# A minibinder interface with elongation factor Tu

The target is bacterial elongation factor Tu.

Target sequence: MSSDIININAKLTLYTKENGGRETGIGTGYRPNHVMEYLPNSTDFPTTYIGQIDFEKDRIYPGETENVKIMFLRHQNIEELLKKGRIWWIHEGTRKIGEAEVLEILSE

Starting binder sequence: MERLTKEQMEEIAKNDPDLAKRFEELSELAIIKFDVKRDKNGKIVEISTYVAAKTEADQDAGGDFAFDFFMLIISLIN

Predicted structure:
């Protein structure tokens, strides 16, 4: 399990509905599309990764920023992209609904 | 990256029929894509997932499915 898993602490910001975000909040265990970079000069959608977002609050609502834990699967080949301070985007399909920043890479 | 083949999907369905049923149900409500990258020996080294649905509830269900399915793919074909 842990050899297949990369855990990080991250700062998650969900955009407001007015800024393109979700209408409803998310619950712990949320598994959105994670986009690390966009393809300039291309109409193709970028590579997306799956990662589970966990937190202690009941829900995180559009417009809120919270510290969360995110679990990624190693077989996605994402390890080299995760370093303290890295910012990436949270999508549901082509819809960008938030952003995240790596705060800490957890050992296990 | 390449998509999973029909034969790979059928093999997965034999190993977890409930997961295959969930895929069929969700694929009417969401676009769910799995793209794989293989090394020179044919071993899967990267899986990219993409889930797009019209409702937030279907999007959430799609994400849950994609995670479960990713774990099965890794266990069966790598």
């Amino acid at each position: 399990m842990s050899s297949d898993i990369i855990n990080i602490n991250a700062k998650l910001t969900l955009y407001t509905k007015e800024n393109g975000g979700r209408e409803t909040g998310i619950g712990t265990g949320y598994r959105p599309n994670h986009v690390m970079e966009y393809l300039p000069n291309s109409t193709d959608f970028p590579t997306t990764y799956i990662g589970q977002i966990d937190f202690e609050k009941d829900r995180i609502y559009p417009g809120e920023t919270e510290n969360v834990k995110i679990m990624f699967l190693r077989h996605q080949n994402i390890e080299e992209l995760l370093k303290k301070g890295r910012i990436w985007w949270i999508h549901e399909g082509t819809r960008k609904i938030g952003e995240a920043e790596v705060l800490e890479i957890l050992s296990e | 990256m390449e998509r999973l083949t029909k034969e790979q999907m059928e093999e997965i369905a034999k190993n977890d029929p409930d997961l295959a049923k969930r895929f069929e149900e969700l694929s009417e409500l969401a676009i769910i894509k799995f793209d794989v990258k293989r090394d020179k020996n044919g071993k899967i080294v990267e899986i990219s997932t993409y889930v797009a649905a019209k409702t937030e509830a279907d999007q959430d269900a799609g994400g849950d499915f994609a995670f479960d399915f990713f774990m099965l793919i890794i266990s069966l074909i790598n």

All structures and changes in binding described here are predicted, not measured.

## Helix 3 and the neighbouring strand 2

The first step makes the replacement G63W in helix 3 of the starting binder, which serves as the baseline. The variant should bind the target far less tightly. Binder G63 only grazes target R31 and I50, and with tryptophan there the complex cannot be modelled reliably. The likely reason is that the helix lies too close to the target to admit an indole ring.

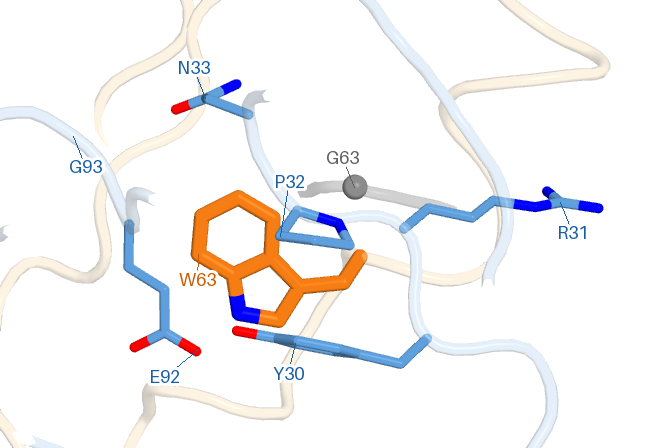
G63W, with the old residue in gray, the new side chain in orange and target residues, including R31, N33 and E92, in blue. These views use one predicted model apiece and draw its polar contacts as dashes; a bond that most other predictions lack is treated as absent in the text.

The G63Y variant, modelled with the target, is seemingly a weaker binder than the baseline. The tyrosine rests against target R31, P32 and N33, hydrogen bonding to N33 and to the backbones of N33 and H91. However, binder T49 loses its backbone pairing with target T48, and binder E56 its packing against target E23. A large residue at position 63 appears to gain local contacts by disturbing others.

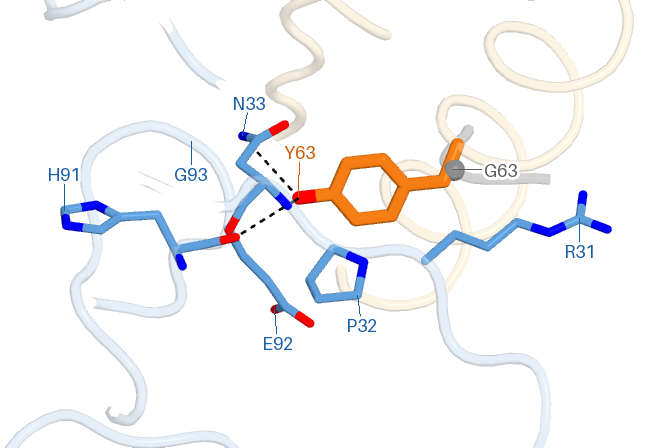
G63Y, shown with target R31, P32, N33 and H91.

If E46N+Y50S is engineered into strand 2, the target is expected to find the binder a much looser partner. In the baseline, binder E46 lies against target Q76 and N77, and binder Y50 against target F45 and G93. The variant has no dependable bound structure. Losing the aromatic ring is a plausible cause, but the two replacements are not separated.

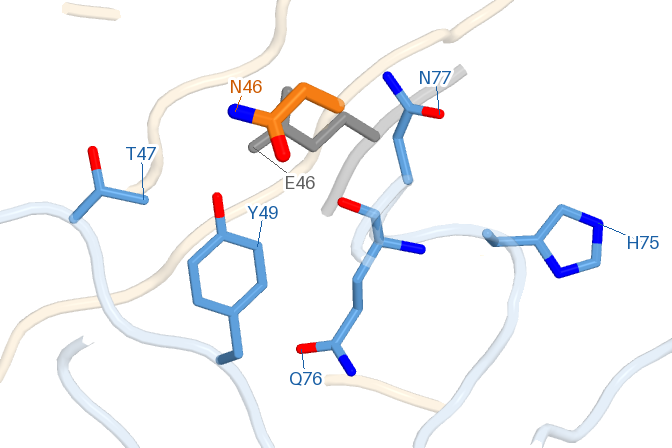
E46N, shown with target H75, Q76 and N77.

Predicted affinity after Y50M+A66V is sharply reduced. Methionine replaces the flat ring that meets target F45 with a flexible chain, while valine adds a branched group where binder A66 just reaches target I50. Either could spoil the fit, and the modelled complex is too uncertain to say which does.

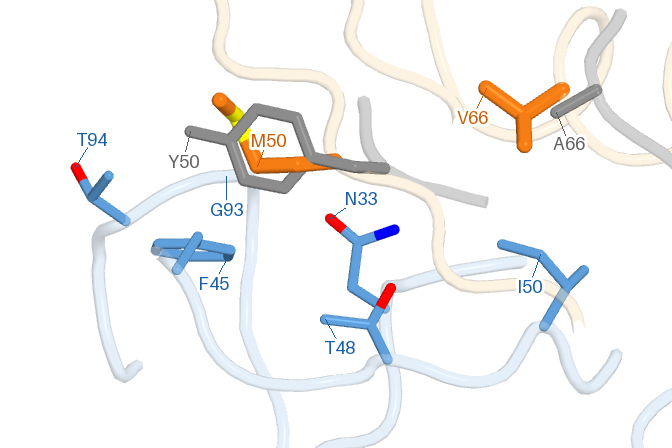
Y50M+A66V, shown with target F45, I50 and G93.

On these predictions, T49V+A52F+G63P is a large loss for binding. Binder T49 normally bonds to target T48 through its backbone, and binder A52 and G63 make only glancing contacts. No reliable placement emerges for the variant. Proline may distort helix 3, or phenylalanine may crowd target G93, but no single replacement can be blamed. The starting design remains the baseline.

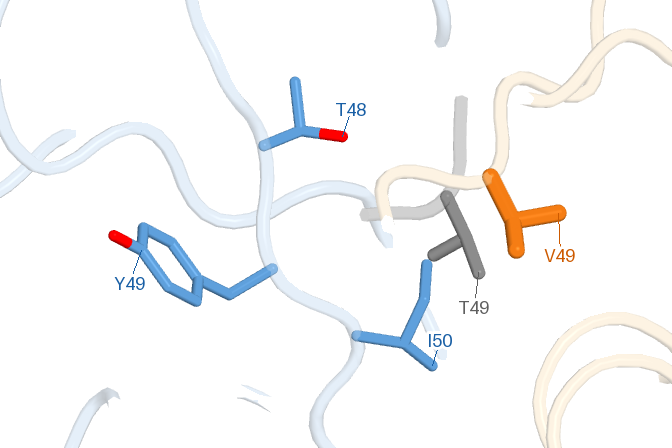
T49V, shown with target T48, Y49 and I50.

## The surfaces around target L73 and G93

The F70L variant should bind more tightly, and it becomes the baseline. Binder F70 contacts target L73, H75 and Q76, whereas leucine keeps L73 and Q76 but gives up H75. Binder I74 now reaches target L73, and binder E46 loses contact with target Q76. The smaller hydrophobic side chain may let this end of helix 3 settle differently against the target.

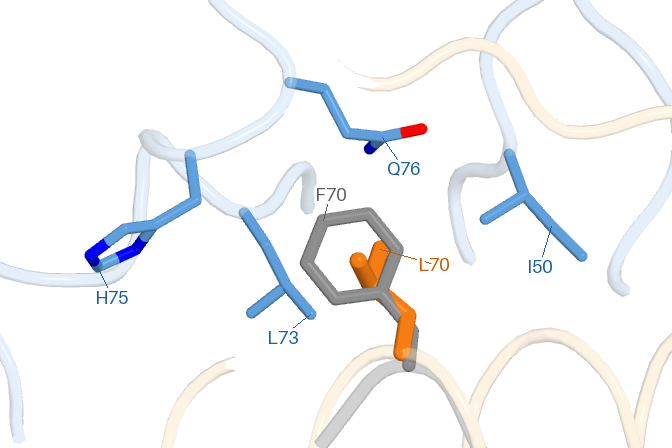
F70L, shown with target L73, H75 and Q76.

Modelled in the complex, Y50F+G62A appears to be a stronger binder, and both replacements are carried forward. Binder F50 retains the tyrosine's contacts with target F45 and G93 and adds T94, so the hydroxyl seems dispensable. Position 62 has no persistent target contact before or after, although alanine generally stabilises a helix better than glycine.

Elsewhere, the backbone of binder D64 gains a hydrogen bond to target R31, binder F67 reaches target G51, and binder T49 loses a hydrogen bond to the backbone of target I50. The benefit could come from either replacement or both.

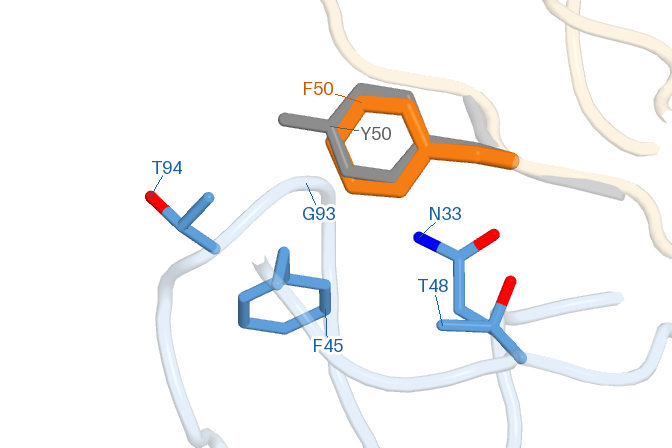
Y50F, shown with target F45, G93 and T94.

With A52Y built in, the binder is predicted to be a far looser partner. Binder A52 scarcely meets target G93, whereas tyrosine packs against it, so the contacts alone do not explain the loss. Together with the earlier variant containing A52F, the result suggests that this part of strand 2 has little room for an aromatic ring.

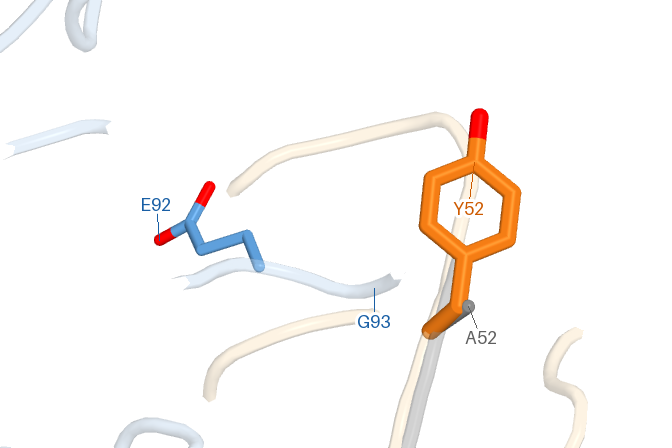
A52Y, shown with target E92 and G93.

Computed affinity after F67S+D68Q falls steeply. Binder F67 spans target R31, I50, G51, Q52, M71 and L73, of which serine retains only R31. Neutral glutamine also forfeits the salt bridge from binder D68 to target R31, and a new bridge between binder E56 and target R95 does not compensate. Uncovering the largely hydrophobic patch is probably costly, though this step cannot separate that from the lost charge.

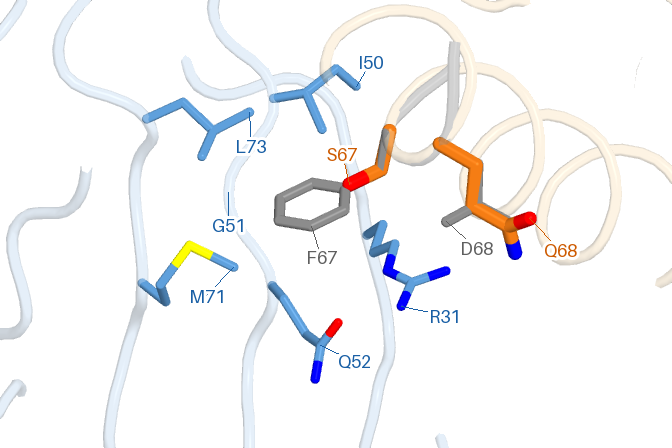
F67S+D68Q, shown with target R31, I50, M71 and L73.

## Strand 2 and the helix face beside target H75

As far as the predictions go, E46K leaves binding essentially unchanged, and it is not retained. Glutamate and lysine both lie against target N77, while binder T49 regains its hydrogen bond to the backbone of target I50. Tolerance of a charge reversal suggests that charge matters little beside this neutral, polar part of the target.

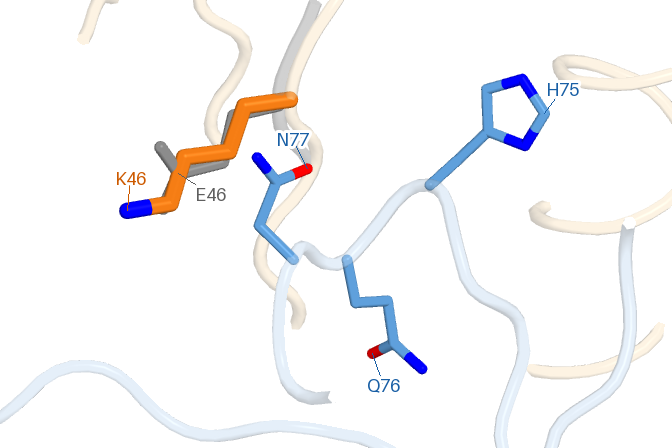
E46K, shown with target H75, Q76 and N77.

The L29K+A52G+L70F variant should bind more tightly than the baseline, which it replaces. Binder position 29, in helix 2, has no lasting target contact, and G52 skims target G93 as alanine does. The restored F70 keeps leucine's contacts with target L73 and Q76 and adds I50 and H75. Binder M71 gains packing against target L73, while strand 2 gives up the bonds from S48 and T49 to the backbone of target T48, and the packing of T49 against target I50.

Because F70L alone is favourable in the earlier background, the ring's return cannot simply be credited. The gain may come from L29K or A52G, or the preference at position 70 may depend on the surrounding sequence.

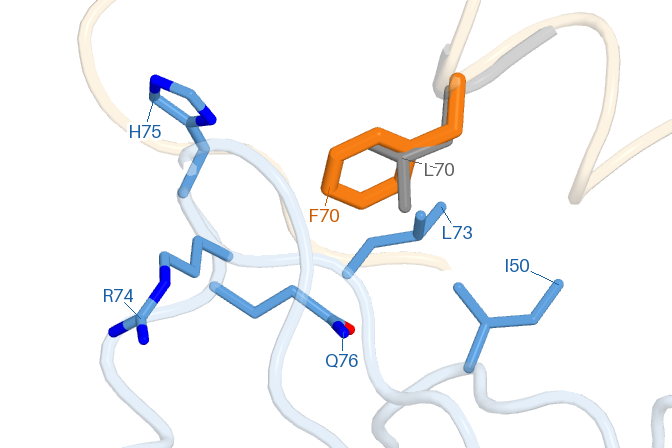
L70F, shown with target I50, L73, H75 and Q76.

If V51L+I74P is introduced, the target is expected to find a much looser partner. Binder L51 preserves valine's backbone hydrogen bonds with target N33 and G93 and adds packing against N33. Binder I74 rests on target D4 and H75, whereas proline only brushes H75. Binder S48 recovers its bond to the backbone of target T48. Proline is the likelier cause, since it removes packing and tends to break helices, but it is not tested alone.

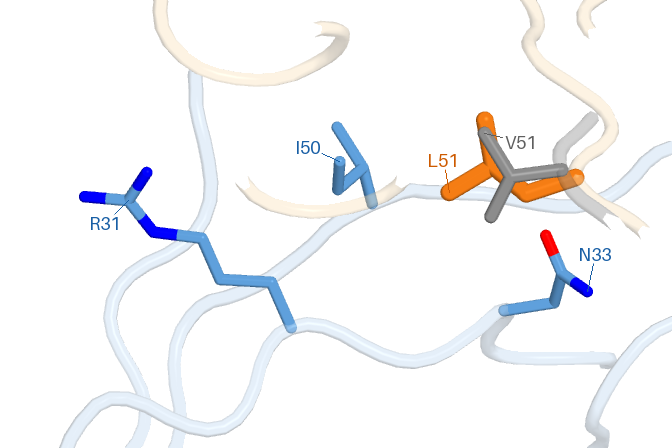
V51L, shown with target R31, N33 and I50.

## The patch around target I50 and the adjoining backbone contacts

Predicted affinity after I32V+F67W is about the same, and the baseline is kept. Binder position 32, in strand 1, makes no sustained target contact with either residue. Tryptophan covers the same patch as binder F67 and extends to target I5, while binder S48 bonds to the backbone of target T48. These gains may be offset at target R31, which loses its hydrogen bond from the backbone of binder D64 and its salt bridge with binder D68.

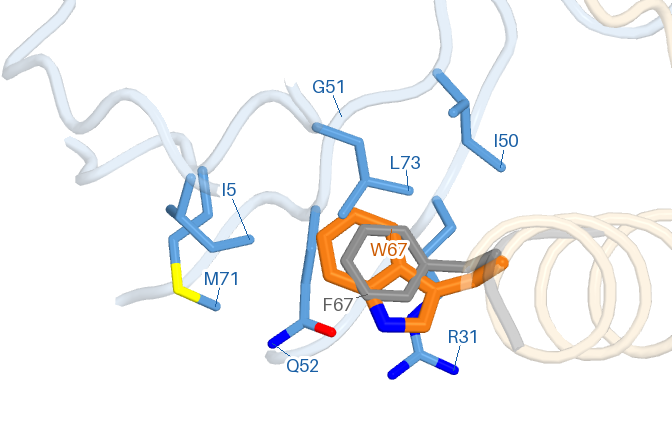
F67W, shown with target I5, R31, I50 and L73.

Judged by the models, I47N is a large loss for binding. Binder I47 pairs backbone to backbone with target H75, whereas asparagine loses that bond and only grazes target H75 and Q76. Renewed pairing of binder T49 with target T48, and packing of binder I74 against target L73, do not make up for it. Isoleucine favours strand geometry more than asparagine does, so it probably helps hold the backbone in place.

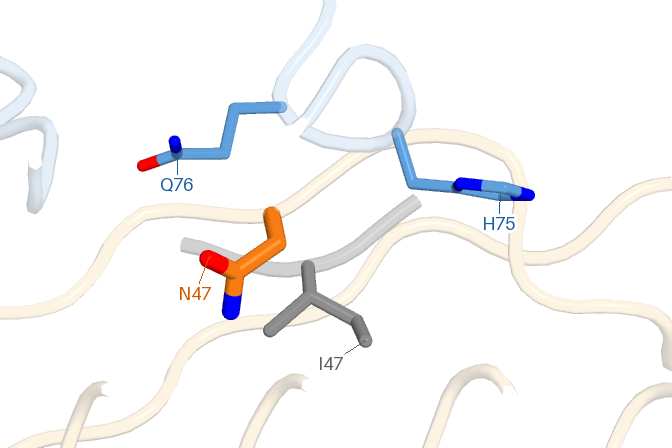
I47N, shown with target H75 and Q76.

On its own, F67W should bind about as well as the baseline, and it is not adopted. As before, it adds contact with target I5 and the bond from binder S48 to target T48, at the cost of the same interactions of binder D64 and D68 with target R31. The agreement with I32V+F67W implies that I32V has little effect and that the larger ring brings no net advantage.

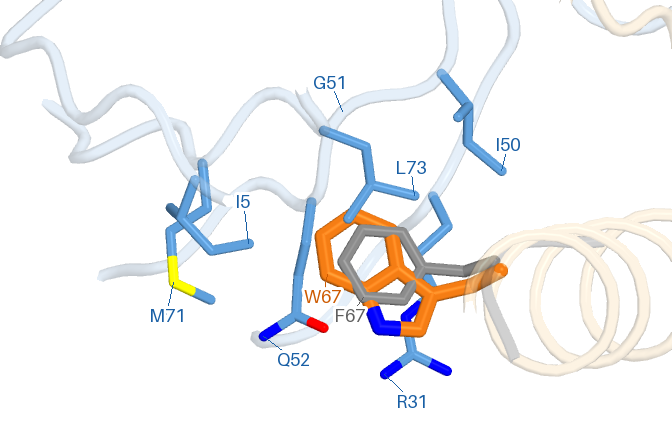
F67W, shown with target I5, R31, Q52 and M71.

The E10K+F50Y+F67L variant, modelled with the target, is seemingly no different as a binder, so the baseline stands. Binder position 10, in helix 1, forms no stable target contact. Binder Y50 keeps the ring's packing and adds a hydrogen bond to the backbone of target T94. Binder L67 retains target R31, I50 and L73 but not G51, Q52 or M71. Binder S48 again bonds to target T48, and binder D64 loses its salt bridge with target R31. Leucine may cover enough of the patch, although compensation by the other replacements is possible.

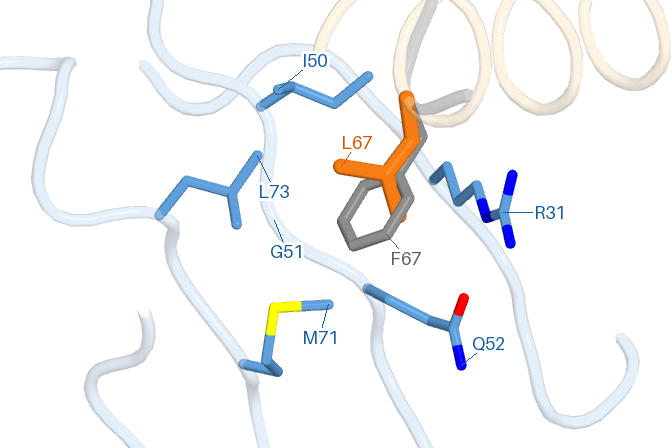
F67L, shown with target R31, I50, M71 and L73.

## The interface as a whole

The best design overall is L29K+Y50F+A52G+G62A, with position 70 back at its original phenylalanine. It is predicted to bind far more tightly than the starting binder.

Final binder sequence: MERLTKEQMEEIAKNDPDLAKRFEELSEKAIIKFDVKRDKNGKIVEISTFVGAKTEADQDAAGDFAFDFFMLIISLIN

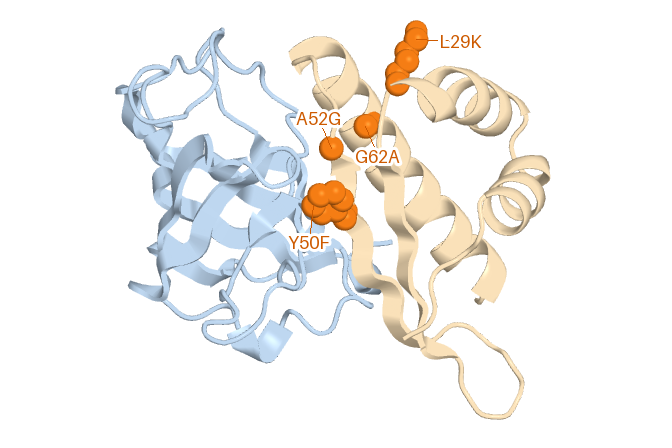
The whole final complex, with the target in pale blue, the binder in pale orange and the side chains that differ from the start as orange spheres.

The predictions favour a binder that meets this target with both a strand and a helix. On strand 2, the backbones of binder I47, T49 and V51 bond to target H75, T48, N33 and G93. A strand-forming side chain such as isoleucine suits position 47, and an aromatic ring at position 50 suits target F45, while charge at position 46 seems unimportant.

On helix 3, position 67 favours a sizeable hydrophobic side chain over target I50 and L73, and phenylalanine is sufficient. Binder F70, M71 and I74 extend this nonpolar face, with leucine also workable at position 70. Acidic binder residues complement the target's arginines, E56 and D60 at R22, and D64 and D68 at R31, although some variants lose an R31 salt bridge with no net predicted cost.

The predictions favour small residues at binder positions 52 and 63, where aromatic rings fare poorly even when they add contacts. They also disfavour asparagine at 47 and, on evidence from combined replacements only, serine at 50 or 67 and proline within helix 3.